# A nanobody against a fungal glutaredoxin domain

The binder covered the helices near the target's C-terminus and the adjoining strands, a surface mixing lysines and acidic residues with leucines, glycines and alanines. The target was a glutaredoxin domain-containing protein from Ceratocystidaceae. All structures and changes in binding described here were predicted, and none was measured.

Target sequence: MTSATERVAELTKEPIVLFTKSWCPYCTDSKNVFKKLGYQFTVYDLDQMSDGNELQDALEQVTGQRTVPNNFIGGKSVGGNSDLQALYAKGKLAGLLEAAGAVKV

Starting nanobody: QVQLQESGGGLVQAGGSLRLSCKASGIIVSSLLMTWYRQAPGKERELVALIYGDFITSTVDSVKGRFTISRDNVQNTVYLEMNNLKPEDTAVYYCNAFTIRSGKDYWGQGTQVTVSS

Numbering runs sequentially along each chain rather than by an antibody scheme. Each step made substitutions in the incumbent, the best nanobody so far, and was compared with it.

## The helical face and its lysines

Predicted binding with Leu50Tyr + Phe98Asp worsened. In CDR2, Leu50 had rested on target Gly95; tyrosine also reached Leu96 and hydrogen-bonded to both backbones. In CDR3, Phe98 had covered target Leu87, Lys90 and Lys92, whereas aspartate only formed salt bridges with the lysines. Binder Tyr37 and Ser58 lost their hydrogen bonds. The new polar contacts may not have repaid these losses.

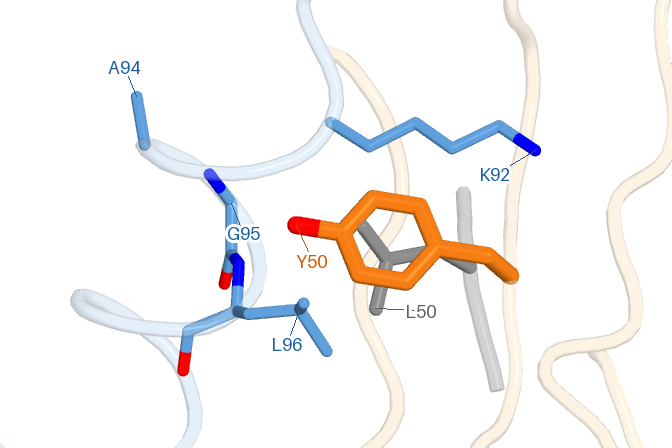
Leu50Tyr beside target Lys92, Gly95 and Leu96, with the old side chain gray, the new one orange and target residues blue. Throughout, dashed lines are the polar contacts of just the one model drawn; the text goes by what most predictions agree on, which may be fewer bonds.

For Leu50Ile + Gly53Glu, the computed result was parity with the incumbent. Ile50 kept target Gly95 and added Lys92. Glu53 lay against target Lys76 without a salt bridge, while binder Tyr52 lost that lysine. Neither substitution was kept.

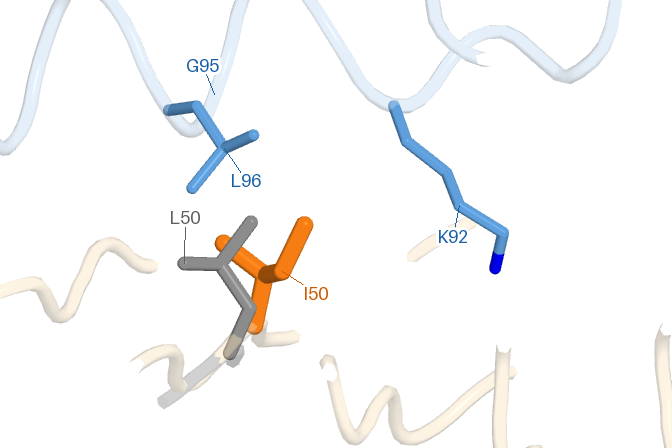
Leu50Ile near target Lys92, Gly95 and Leu96.

Asp105Ile made the nanobody a far poorer predicted binder, with no reliable placement on the target. Asp105 in CDR3 had formed salt bridges with target Lys90 and Lys92. Isoleucine cannot pair with these charges, which probably explains the loss.

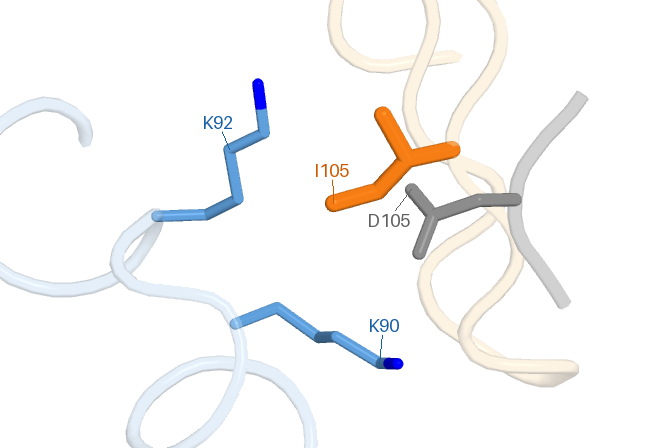
Asp105Ile with target Lys90 and Lys92.

Modelled binding with Leu33Thr + Leu50Trp + Arg101Tyr worsened sharply, and the binding geometry became uncertain. Leu33 in CDR1 had touched target Lys92 and Leu96, Leu50 had met Gly95, and Arg101 had grazed Thr63 and Asp83. Lost nonpolar contact or crowding by tryptophan were plausible causes, but neither was isolated.

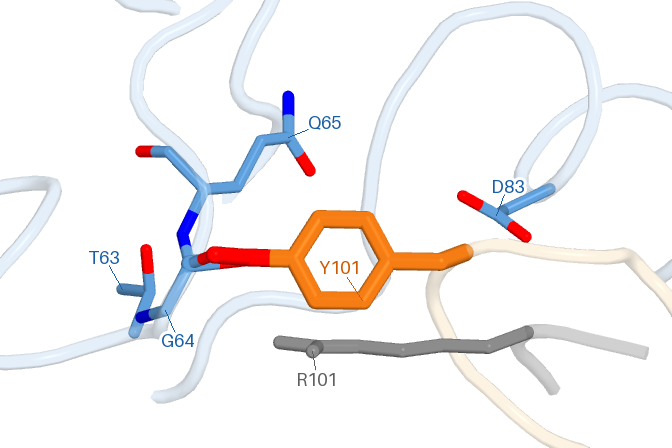
Arg101Tyr near target Thr63, Gln65 and Asp83.

## CDR1 and CDR2 along the strands and helices

The Leu32Asn + Tyr52Trp variant gave a predicted gain and became the incumbent. Tyr52 had lain against target Lys76 and Leu96 and hydrogen-bonded to the Ser77 backbone. Tryptophan bonded to the Ile73 backbone instead and extended the packing to Val78, so its larger ring may have suited this patch. Binder Asp61 also left the like-charged target Glu98. Position 32 made no lasting contact either way, though it could have contributed.

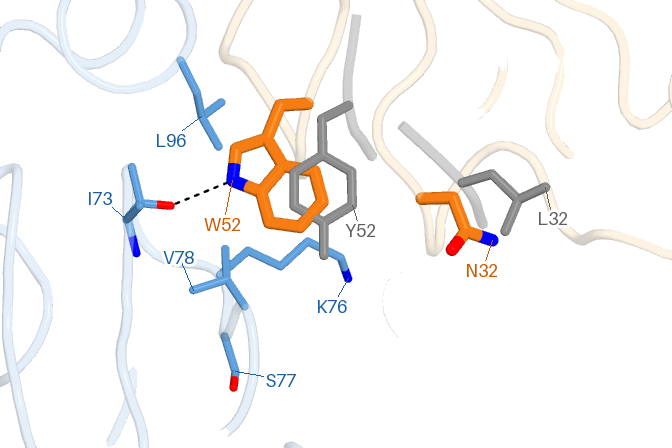
Tyr52Trp and Leu32Asn, with target Ile73, Lys76, Ser77, Val78 and Leu96.

Ile56Leu + Asp105Glu made the nanobody a better predicted binder, and both were carried forward. Leu56 kept target Gly74 and Ala99 but gave up Ala100. The longer Glu105 retained the salt bridges and also lay against Lys90. Binder Leu50 gained target Leu96, and Ser58 hydrogen-bonded to the Gly95 backbone, suggesting a closer fit for CDR2.

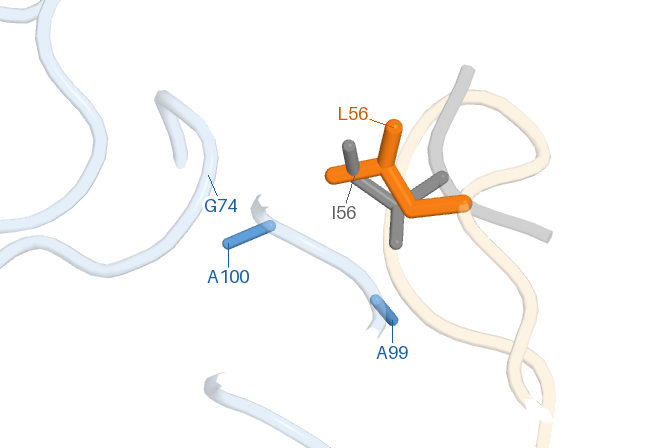
Ile56Leu beside target Gly74, Ala99 and Ala100.

Computed binding with Val29Ser improved, and this variant became the incumbent. Neither side chain at this CDR1 position held a target contact, and binder Phe98 lost Lys90. The contacts did not explain the gain.

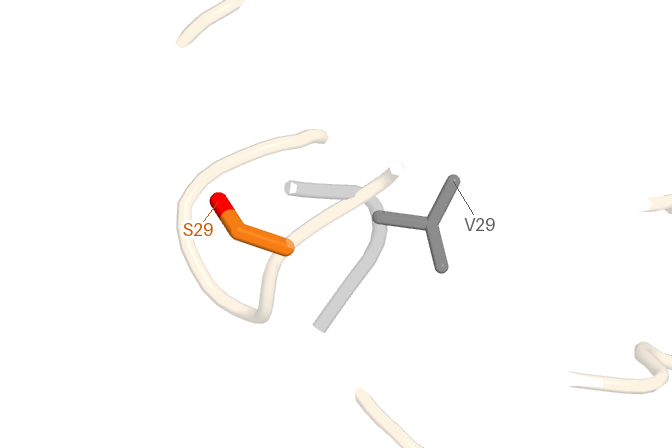
Val29Ser, with no target residue close enough to be drawn.

## CDR3 at the edge of the site

For Gly103Ala, the prediction was parity, so the incumbent stayed. Glycine had made no regular contact. The added methyl group only brushed target Ala86, while binder Ile100 lost Leu87.

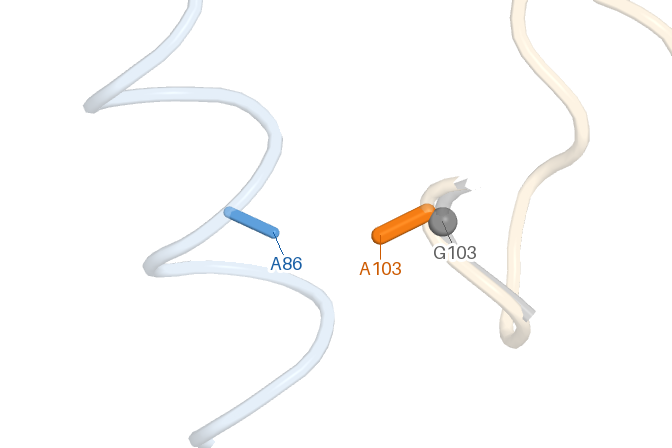
Gly103Ala near target Ala86.

Relative to the incumbent, Arg101Lys + Glu105Asp gave a poorer predicted binder. Arg101 had hydrogen-bonded to target Gln65 and Ser77, whereas lysine bonded to the Thr63 backbone. Asp105 kept the salt bridges. Arginine's branched head may have spanned this polar edge better, but the shorter acid could also have been responsible.

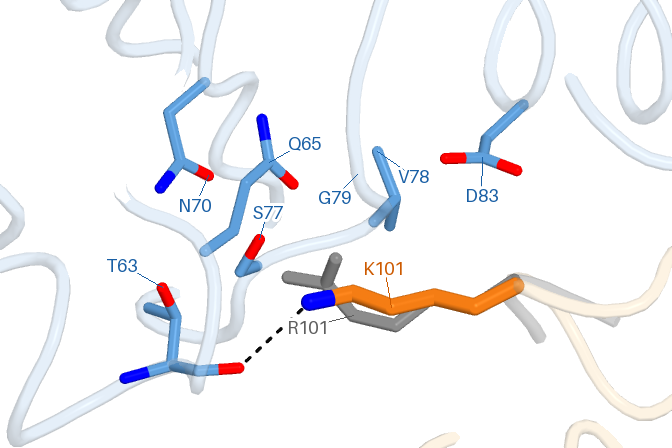
Arg101Lys among target Thr63, Gln65, Ser77 and Asp83.

Predicted binding with Ser102Gly held, and the incumbent was retained. Serine had no persistent partner and glycine scarcely reached target Asp83, suggesting that this side chain contributed little.

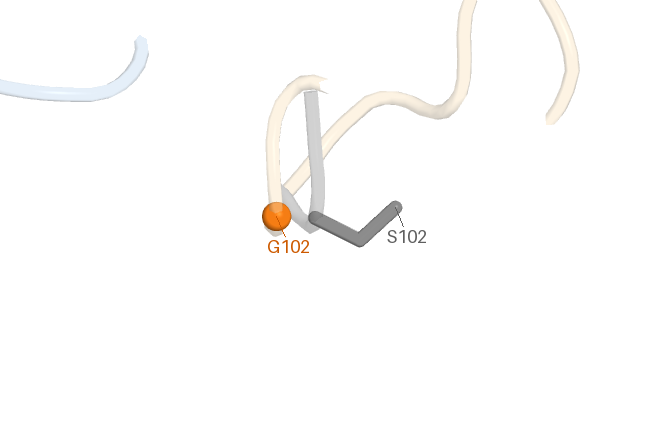
Ser102Gly, with no target residue near enough to show.

The Gly103Ala + Glu105Asp variant showed a computed loss against the incumbent. Ala103 skimmed target Ala86 and Lys90, and Asp105 made the same contacts as glutamate. Since Gly103Ala alone had been neutral, the shorter acid was the likelier cause, although the contacts did not show why.

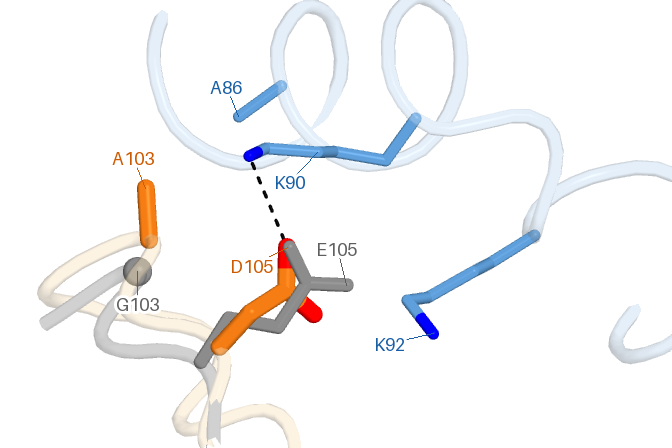
Glu105Asp and Gly103Ala beside target Ala86, Lys90 and Lys92.

## The strand patch and the flanking loops

Ser30Asp + Trp52Asp made the nanobody a poorer predicted binder. Position 30 lost a marginal contact with target Lys76. Asp52 formed a salt bridge with that lysine and still touched Leu96, but no longer covered Val78. Binder Leu50 also lost Leu96. As with Phe98Asp, a charge pair seemed a poor exchange for an aromatic ring.

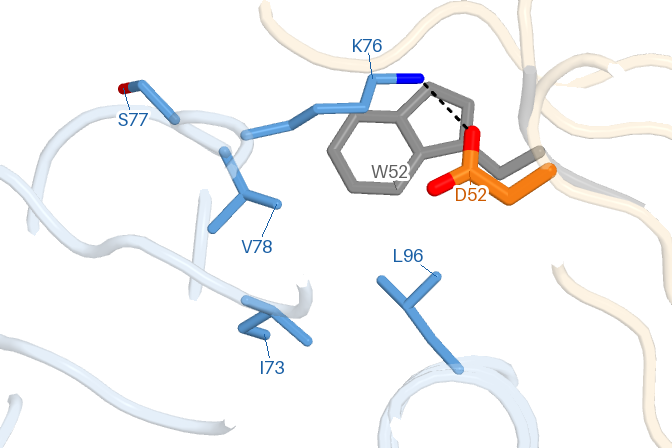
Trp52Asp with target Lys76, Val78 and Leu96.

Modelled binding with Leu56Phe worsened. In the incumbent, Leu56 rested on target Ala99; phenylalanine also reached Gly74, Leu96 and Ala100. Binder Leu33 gained Leu96 while Leu50 lost it. Despite its wider contact, the ring may have disturbed the neighbouring fit.

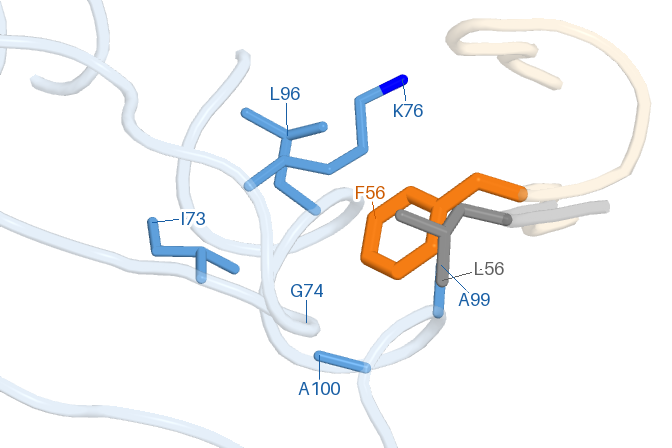
Leu56Phe among target Gly74, Leu96, Ala99 and Ala100.

For Ser30Val + Glu105Asp, the predicted result was a loss relative to the incumbent. Val30 gave up serine's faint contact with target Lys76, and Asp105 preserved the salt bridges. The contacts offered no clear cause.

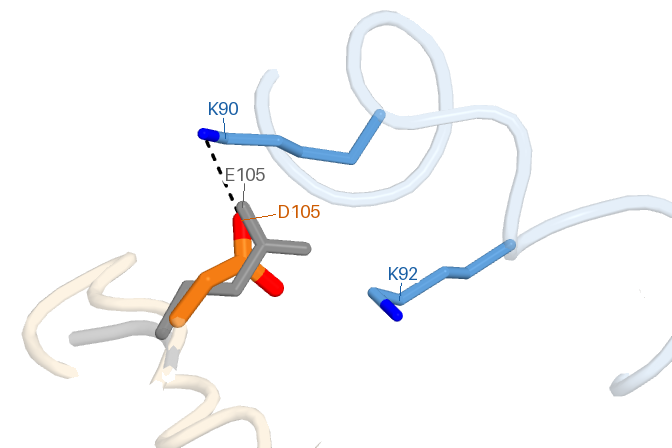
Glu105Asp facing target Lys90 and Lys92.

Arg101Lys + Gly103Ala + Glu105Asp yielded a poorer computed binder. Lys101 lost arginine's hydrogen bonds to target Gln65 and Ser77 and only grazed that region. Ala103 brushed Ala86 and Lys90, while Asp105 kept its salt bridges but no longer lay along Lys90. The missing hydrogen bonds may have contributed.

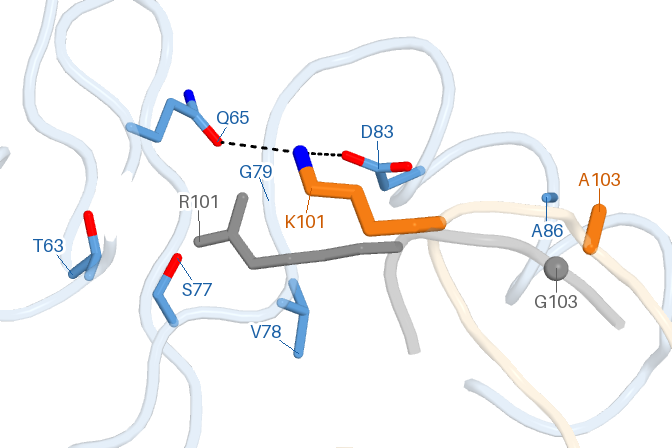
Arg101Lys and Gly103Ala near target Gln65, Ser77, Asp83 and Ala86.

Predicted binding with Trp52Val + Asn96Trp worsened greatly, leaving no dependable model of the complex. Trp52 had covered target Lys76, Val78 and Leu96, and Asn96 in CDR3 had hydrogen-bonded to Lys92. Either shrinking the first or replacing the second with a bulky ring could have been enough.

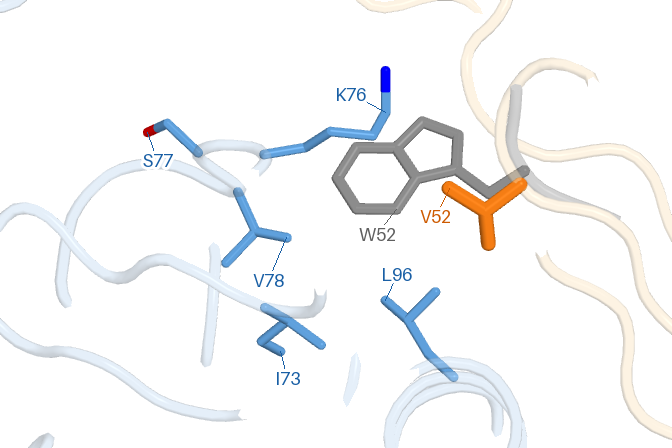
Trp52Val laid onto the earlier design's pose, with target Lys76, Val78 and Leu96.

The Ser31Ile + Thr99Arg + Glu105Asp variant gave a predicted gain and became the incumbent. Positions 31 and 99 held no target contact before or after, and Asp105 kept the salt bridges. Elsewhere, binder Asn32 gained target Lys76, Leu33 regained Leu96, and Trp52 hydrogen-bonded to the Ile73 backbone. Since Glu105Asp had previously accompanied losses, the other substitutions may have helped indirectly, perhaps by shaping the loops.

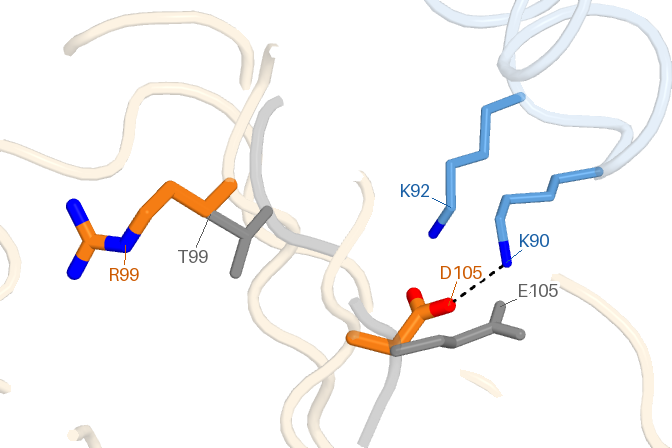
Glu105Asp and Thr99Arg, with target Lys90 and Lys92.

## The whole interface

That variant was the best overall, with a confidently modelled interface and far better predicted binding than the start. It carried Val29Ser + Ser31Ile + Leu32Asn + Tyr52Trp + Ile56Leu + Thr99Arg, with position 105 back at aspartate.

Final nanobody: QVQLQESGGGLVQAGGSLRLSCKASGIISSINLMTWYRQAPGKERELVALIWGDFLTSTVDSVKGRFTISRDNVQNTVYLEMNNLKPEDTAVYYCNAFRIRSGKDYWGQGTQVTVSS

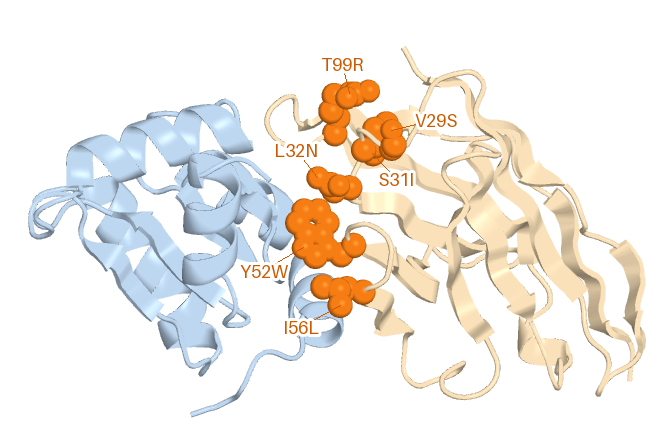
The final complex, with the target pale blue, the binder pale orange and side chains that differ from the start as orange spheres.

The predictions favored an acid at binder position 105, facing target Lys90 and Lys92. Glutamate seemed preferable in some backgrounds, but aspartate served in the best design. Binder Tyr37 and Asn96 added hydrogen bonds to Lys92.

The favored designs also had aromatic rings at binder position 52, with tryptophan over target Lys76, Val78 and Leu96, and at 98, with phenylalanine over Leu87 and the lysine pair. Medium aliphatic side chains at 33, 50, 56 and 100 covered the surrounding surface, and Arg101 hydrogen-bonded to target Gln65 and Ser77. Several of these preferences rested on combined substitutions or on retained contacts alone.

The predictions argued against isoleucine at 105 and phenylalanine at 56 and, less directly, against rings at 50 or 96 and aspartate in place of either interface aromatic at 52 or 98. Loop positions without target contact were worth varying, as Val29Ser showed, whereas extra contacts did not reliably improve predicted binding.